The target, an SgcJ/EcaC family oxidoreductase from Pseudomonadota, has this sequence: MSKLNNELIAVIEDWVKAYEGDDAERVIDLYTADAVVAVQGRATVNGGTAIAELLRASLVKYDRRVTVRFDRAEREANWGYVYGRSWITLTPRDGSVVTNLFGRFIVVLRHCEDGKWRIFMDFDQPSADVDPTKPHFGS

The starting design, a 73-residue minibinder, has this one: SDEPLEQAVKMFKSGASPDEIFDFIKKNGINPVAALIAFPIAYMNSSDDDDDDNEDFFDFMNEFIDRLFEGAD

Here is the predicted structure of the unmutated complex.
Amino acid sequence: MSKLNNELIAVIEDWVKAYEGDDAERVIDLYTADAVVAVQGRATVNGGTAIAELLRASLVKYDRRVTVRFDRAEREANWGYVYGRSWITLTPRDGSVVTNLFGRFIVVLRHCEDGKWRIFMDFDQPSADVDPTKPHFGS
Amino acid sequence: SDEPLEQAVKMFKSGASPDEIFDFIKKNGINPVAALIAFPIAYMNSSDDDDDDNEDFFDFMNEFIDRLFEGAD
């Protein structure tokens, strides 16, 4: 049984809440300035400016629903990771076809000088061991 | 401290098994949990040819996590 570090999972929970709630500035603040994002269906994005552009574009185009399940979360000094599964539904505001993304993620976090934990790396890829229907039945 | 993790990334890109890389990390005195945090960072920083195989890297990370925690979740 793995232990889930609450400080780390709280960052991911804040991310989900802010992202679903159209709070772009809060989502952006959850990343370090030098963060790297490699998410399904998009090229790798480097740096806070590029991440902000990605996030704002998503908020303009879609209503978003995100479900996460945490499998592991551990801290080592001022670094940590969260490993889990995610299900993301993107509903285009123009009424076009809904997109469902699901898979595994690993997020590397840094404990910053201001005392906050922030995302340094956000990696999300399809995985054969993730059931695309699970949160639809369990939420 | 960074050079062993860069070498581990080179081993991964050269096709070394998760066990070989895990053993290399341990031989160099790096805590396996700390390596789980640092290895993705080293991987992203060492990319000559970007656009590659993030899927292969994530599959490796799944095996690495399984190896660290005996495979059962």

The site lies mainly on the target's strands, where Trp79, Tyr81, Tyr83, Ile106, Phe120, Met121 and Phe123 form an aromatic, hydrophobic surface alongside the charged Arg72, Glu74 and Arg104. The binder's third and fourth helices lie against it. All structures and binding outcomes here are computed predictions, and none is measured. Each design is made from, and compared with, the best so far, called the reference.

What happens when the binder's third helix takes Val33 to Asp and Leu36 to Arg? Computed binding goes down sharply. In the reference, Val33 rests against target Glu74 and Leu36 against target Tyr81, but the new design cannot be placed reliably. An acid beside a glutamate and a charge in a hydrophobic contact are both plausible causes.

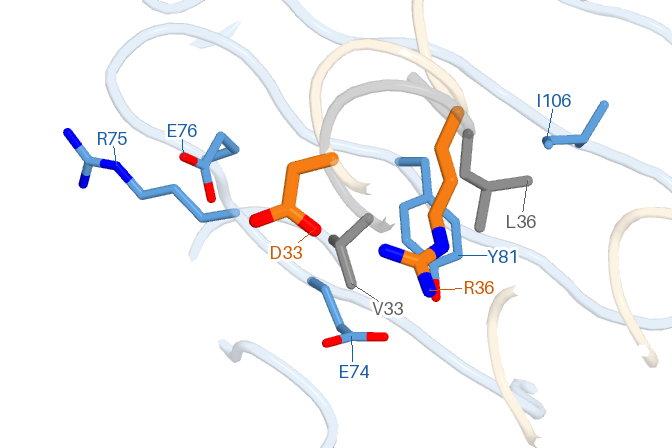
Val33 to Asp and Leu36 to Arg are laid onto the earlier pose near target Glu74 and Tyr81, with old side chains gray, new ones orange and target residues blue. Here and below, any dashes link polar atoms that lie close in one sampled model; a bond that most other predictions lack is treated as absent in the text.

What about Leu36 to Ile with, in the fourth helix, Asn62 to Glu? Computed binding goes up greatly, and this becomes the reference. Ile36 keeps the contact with target Tyr81. Residue 62 trades its hydrogen bond to target Tyr83 for one to Ser127 and a salt bridge with Arg104, despite the nearby Asp129. Binder Asp66 takes over the bond to Tyr83. The richer polar network may explain the gain, though neither change is tested alone.

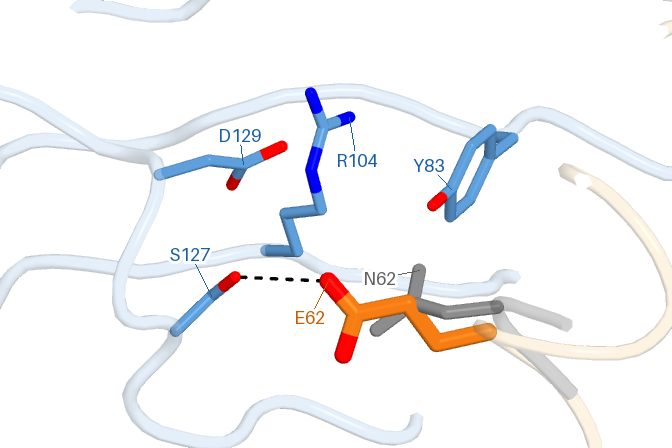
Asn62 to Glu is shown with target Tyr83, Arg104, Ser127 and Asp129.

How does a design with Ile37 to Phe, Met44 to Ala, Glu55 to Asp and Phe69 to Tyr fare? Its computed binding goes down. Phe37 keeps target Trp79 but exchanges Gly80 and Tyr81 for Phe120. Ala44 only grazes target Val36, where methionine covered Val36, Phe120 and Met121. Asp55 stays peripheral, and Tyr69 adds target Lys3. Poorer packing along the third helix is a likely cost.

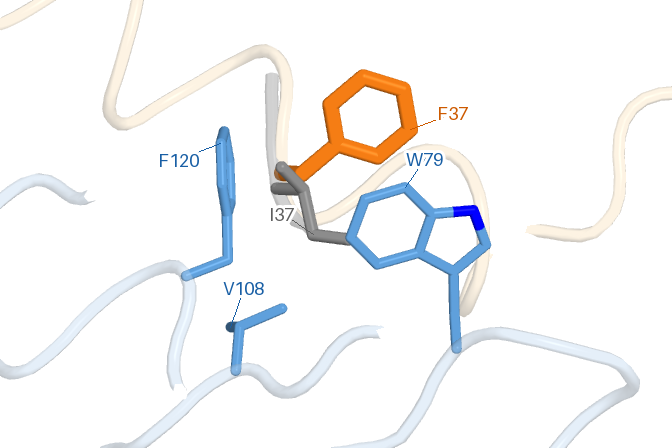
Ile37 to Phe appears beside target Trp79 and Phe120, with the old binder laid onto the new pose.

What follows from Val33 to Thr, Asn54 to Arg, Phe58 to Met and Phe69 to Met? Computed binding goes up, and all four are carried forward. Thr33, shaped like valine but bearing a hydroxyl, adds a hydrogen bond to target Glu74. Arg54 keeps the bond to target Thr44 and reaches the backbone of Val39 and Arg42. Flexible Met58 stays on target Ile106 and Phe123, while Met69 touches target Tyr83 as well as Arg72. Together these seem to outweigh the loss of binder Glu62's salt bridge.

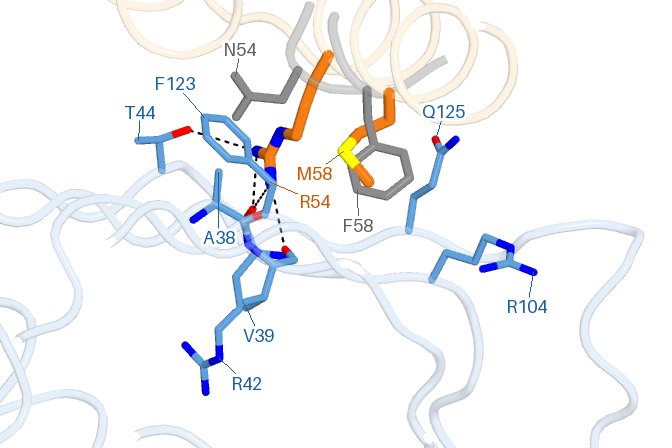
Phe58 to Met and Asn54 to Arg are shown with target Val39, Arg42, Thr44 and Phe123.

Which way do Ile36 to Val, Asp49 to Val and Met61 to Trp move the prediction? Computed binding goes far down. Val36 still meets target Tyr81, but Val49, in a binder loop, loses the hydrogen bond to target Thr44. Trp61 spreads from target Ile106 onto Val108 and Phe123, while binder Asn31, Thr33 and Pro40 each lose a contact. The bulky ring may be unseating the third helix.

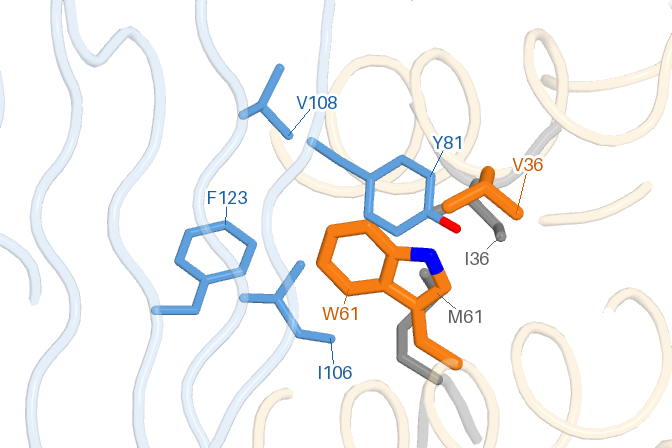
Met61 to Trp and Ile36 to Val appear with target Tyr81, Ile106, Val108 and Phe123.

What is the effect of Arg54 to Leu and Glu55 to Ala? Computed binding holds about level, and the reference stays. Leu54 gives up arginine's hydrogen bonds and lies against target Ala38, Phe123 and Gln125, so hydrophobic contact may compensate. Glu55 only brushes target Gln125, leaving alanine little to lose.

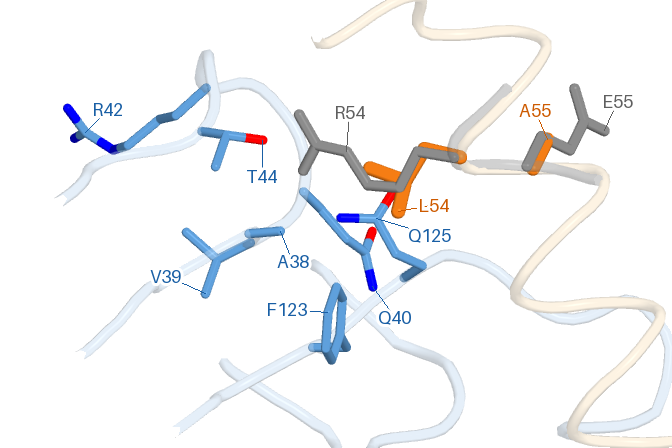
Arg54 to Leu and Glu55 to Ala are shown with target Ala38, Thr44, Phe123 and Gln125.

What comes of Pro40 to Ala, Met44 to Val and Ala72 to Asp? Computed binding goes up, making this the reference. Residue 40 shifts from target Val108 and Phe123 to Met121. Val44 keeps target Val36 and Met121 and exchanges Phe123 for Phe120. Residue 72 has no lasting contact before or after. Alanine suits a helix better than proline and may help this one settle, although the changes share the credit.

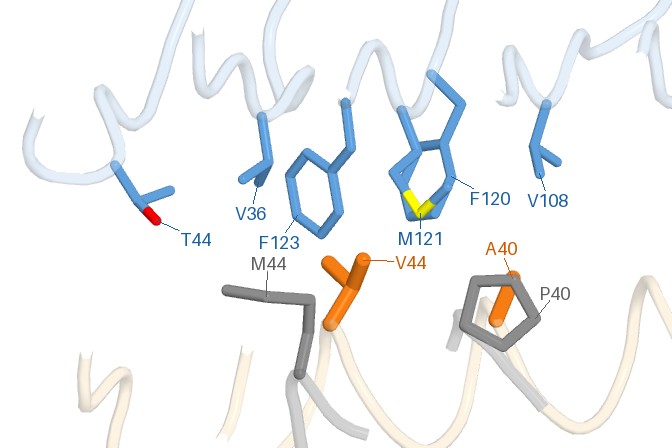
Met44 to Val and Pro40 to Ala appear with target Val36, Val108, Phe120, Met121 and Phe123.

How do Ile37 to Tyr, Arg54 to Asn and Phe57 to Leu turn out? They send computed binding down. Tyr37 leaves target Gly80 for Val108 and a hydrogen bond to Arg110, while binder Thr33 loses target Glu74. Asn54 drops the bond to the backbone of target Arg42, and Leu57 meets target Met121 and Phe123 with a smaller side chain. As with Phe37, a ring at 37 may displace its neighbors.

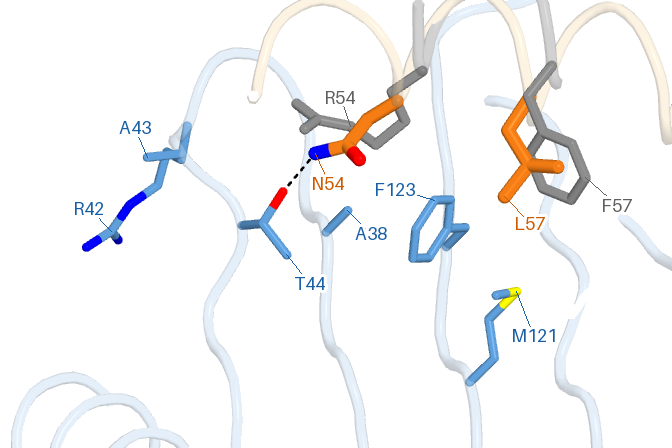
Arg54 to Asn and Phe57 to Leu are shown with target Arg42, Thr44, Met121 and Phe123.

What do Asp59 to Asn and Leu68 to Glu do? They leave computed binding about the same, and neither is kept. Asn59 preserves the hydrogen bond to target Gln125, which needs no charge. Glu68 largely loses leucine's contact with target Arg72, suggesting that it contributes little.

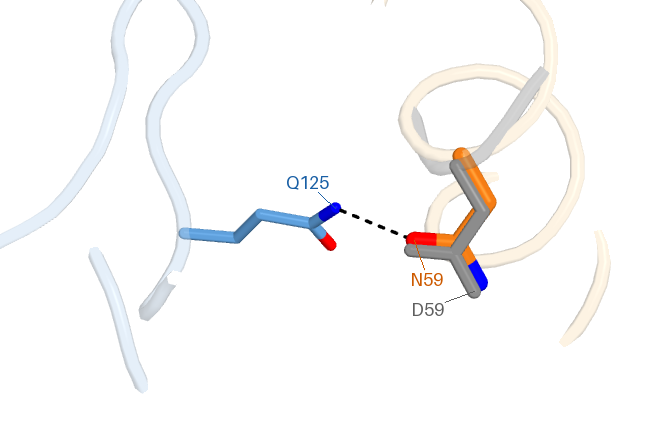
Asp59 to Asn appears beside target Gln125.

What if the changes are Glu55 to Asp, Phe57 to Tyr and Leu68 to Ile? Here computed binding goes down. Asp55 and Ile68 only skim the target. Tyr57 keeps target Met121 and Phe123, but binder Asp49 and Arg54 lose their hydrogen bonds to target Thr44. The added hydroxyl may suit this hydrophobic spot poorly, and the return of binder Glu62's salt bridge does not rescue the design.

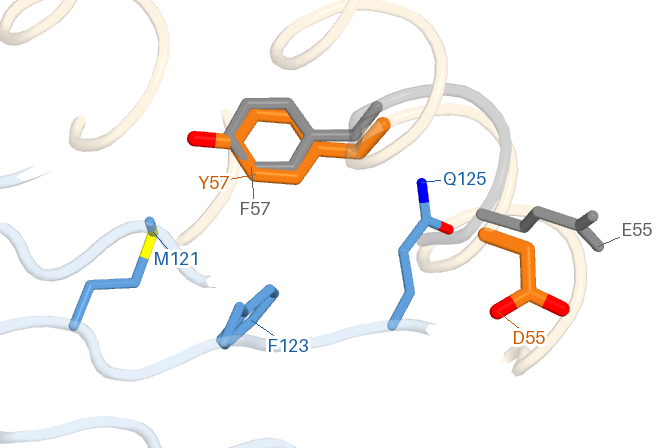
Phe57 to Tyr and Glu55 to Asp are shown with target Met121, Phe123 and Gln125.

Where do Asn31 to Ile, Asp51 to Glu, Glu55 to Asn and Asp66 to Arg lead? Computed binding hardly moves, so the reference stands. Ile31 touches target Glu76 without the former hydrogen bond, Glu51 gains a bond to the backbone of target Gly41, and Asn55 remains marginal. Arg66 gives up target Tyr83 but also removes an acid from beside target Asp129. These effects may be small, or may cancel.

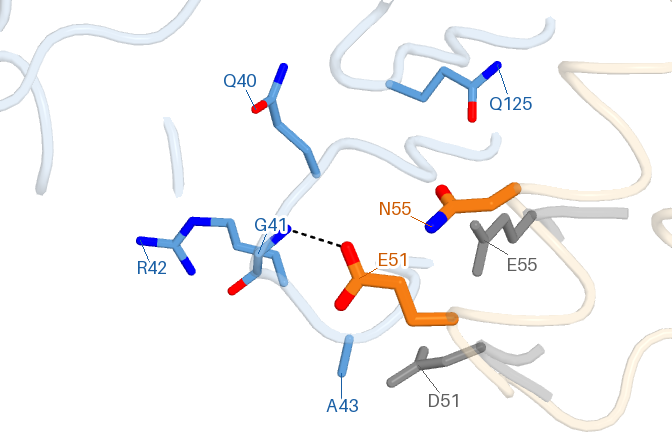
Asp51 to Glu and Glu55 to Asn appear with target Gly41, Arg42 and Gln125.

How does a design with Ile37 to Val, Asp49 to Met and Asp73 to Arg compare? Its computed binding is much the same, and it is not adopted. Val37 keeps target Trp79 and Gly80 and adds Val108, so a compact branched side chain seems sufficient. Met49 loses the hydrogen bond to target Thr44, which thus looks dispensable, and residue 73 has almost no contact either way.

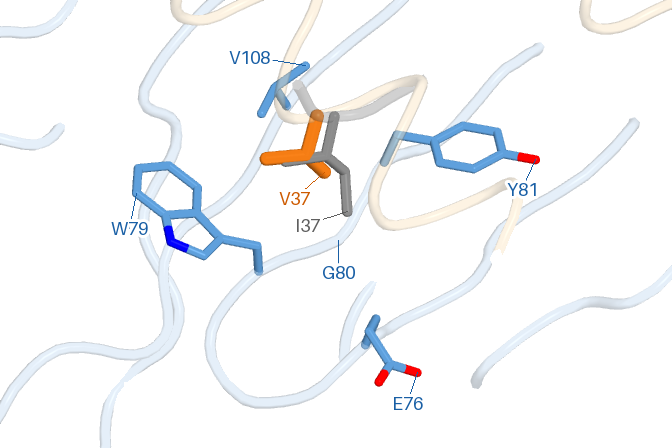
Ile37 to Val is shown with target Trp79, Gly80 and Val108.

What results from Thr33 to His and Phe57 to Met? Computed binding goes down. His33 hydrogen-bonds to target Tyr81 instead of Glu74. Met57 retains target Met121 and Phe123, while binder Asp49 and Arg54 each lose a hydrogen bond. Either the larger residue at 33 or the missing flat ring at 57 could be responsible.

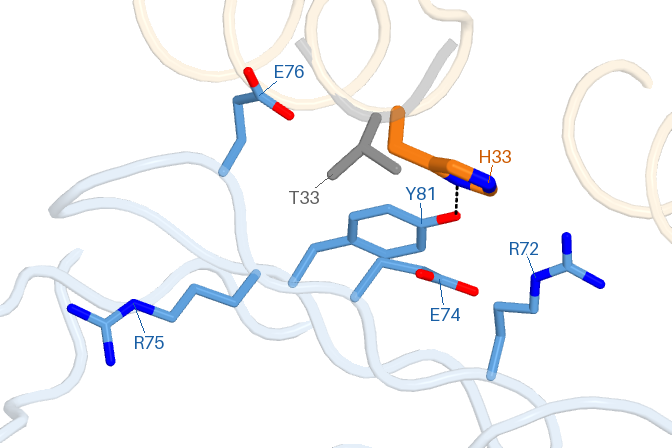
Thr33 to His appears with target Glu74, Glu76 and Tyr81.

What about Ala34 to Lys, Ile41 to Met and Leu68 to Glu? Computed binding is essentially unchanged, and the reference remains. Lys34 reaches target Glu76, Met41 adds target Phe120 to its contact with Trp79, and Glu68 again draws away from target Arg72. The added contacts bring no evident net gain.

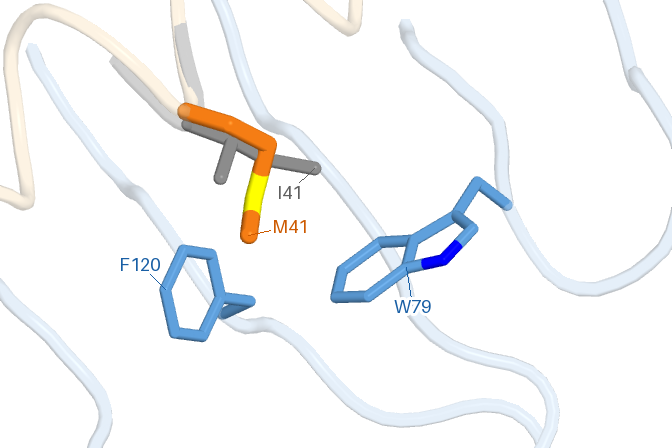
Ile41 to Met is shown with target Trp79 and Phe120.

How does the prediction respond to Ile41 to Trp, Arg54 to Ser and Asp66 to Ile? Computed binding goes down. Trp41 touches target Trp79 and Phe120, as methionine does, but binder Ile37 loses target Gly80 and binder Val44 loses target Met121, hinting at crowding. Short Ser54 keeps only target Phe123, and Ile66 cannot hydrogen-bond to target Tyr83. Since an earlier design tolerates losing that bond, positions 41 and 54 are the likelier causes.

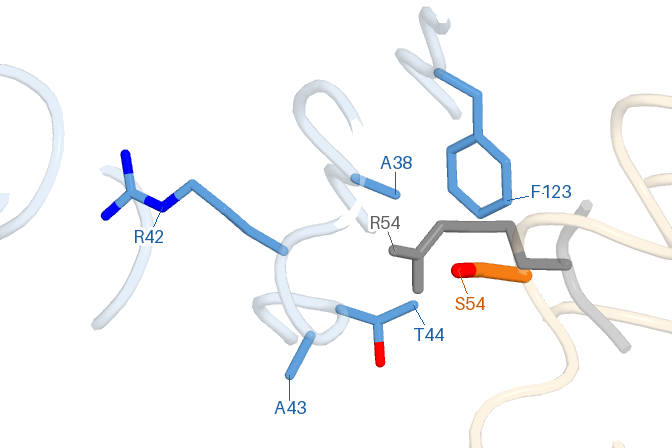
Arg54 to Ser appears with target Ala38, Arg42, Thr44 and Phe123.

What happens with Ile41 to Val and Ile65 to Asp? Computed binding goes down steeply. Val41 still touches target Trp79. Ile65 lies across target Tyr81 and Tyr83, whereas Asp65 leaves Tyr81 and forms a salt bridge with target Arg72. Placing a carboxylate against this aromatic surface probably costs more than the bridge repays.

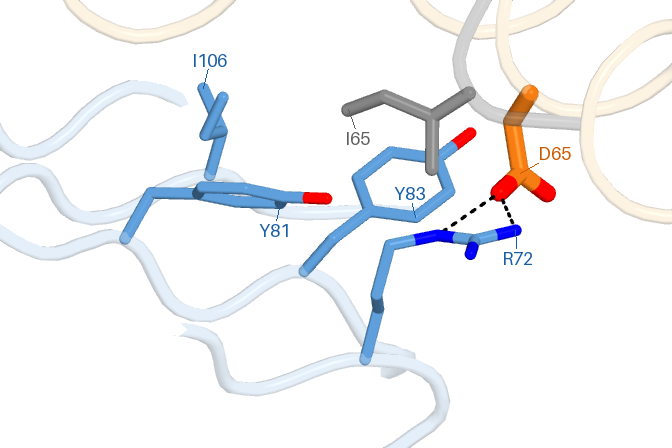
Ile65 to Asp is shown with target Arg72, Tyr81 and Tyr83.

What is the outcome of Asp51 to Trp and Leu68 to Asp? Computed binding stays roughly level, and neither is kept. Residue 51 goes from brushing target Arg42 and Ala43 to no stable contact. Asp68 replaces packing against target Arg72 with a salt bridge, apparently an even trade.

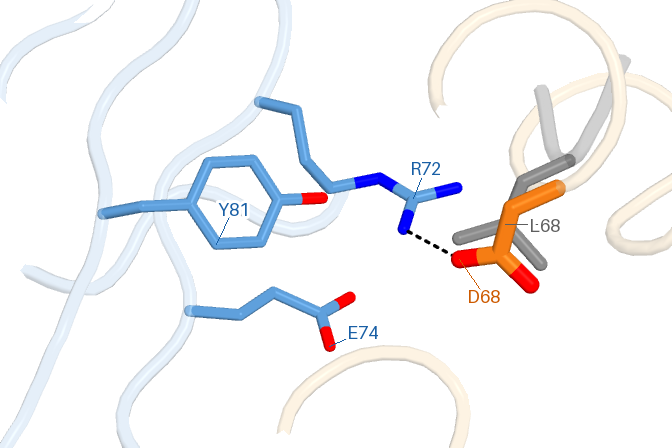
Leu68 to Asp appears with target Arg72, Glu74 and Tyr81.

The best design overall, with computed binding far above the start, carries Val33 to Thr, Leu36 to Ile, Pro40 to Ala, Met44 to Val, Asn54 to Arg, Phe58 to Met, Asn62 to Glu, Phe69 to Met and Ala72 to Asp. Its sequence is: SDEPLEQAVKMFKSGASPDEIFDFIKKNGINPTAAIIAFAIAYVNSSDDDDDDREDFMDFMEEFIDRLMEGDD

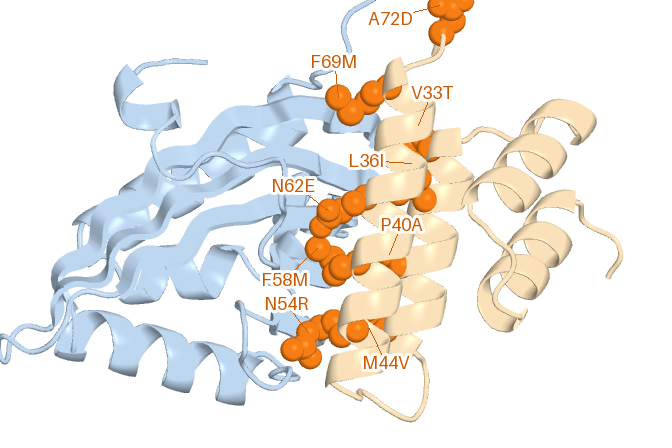
The whole final complex shows the target in pale blue, the binder in pale orange and side chains that differ from the start as orange spheres.

Because the changes come in groups, preferences at single positions are inferences. On the binder's third helix, the predictions favor compact hydrophobic side chains: Ile36 on target Tyr81, Ile or Val at 37 and Ile or Met at 41 on target Trp79, and Ala40 and Val44 on target Met121. On the fourth helix they favor Phe57, Met58 and Met61 over the target's Ile106, Met121 and Phe123 patch, with Ile65 and Met69 by target Tyr83.

Around this core, they favor Thr33 bonding to target Glu74, Glu62 near target Arg104 and Gln125, and Arg or Leu at 54 reaching target Ala38 and Phe123. Binder positions 31, 34, 49, 51, 55, 59, 66, 68 and 73 each tolerate at least one replacement. The predictions argue against charges at 33, 36 or 65, bulky rings at 37, 41 or 61, trimming 44 to alanine, and replacing Phe57.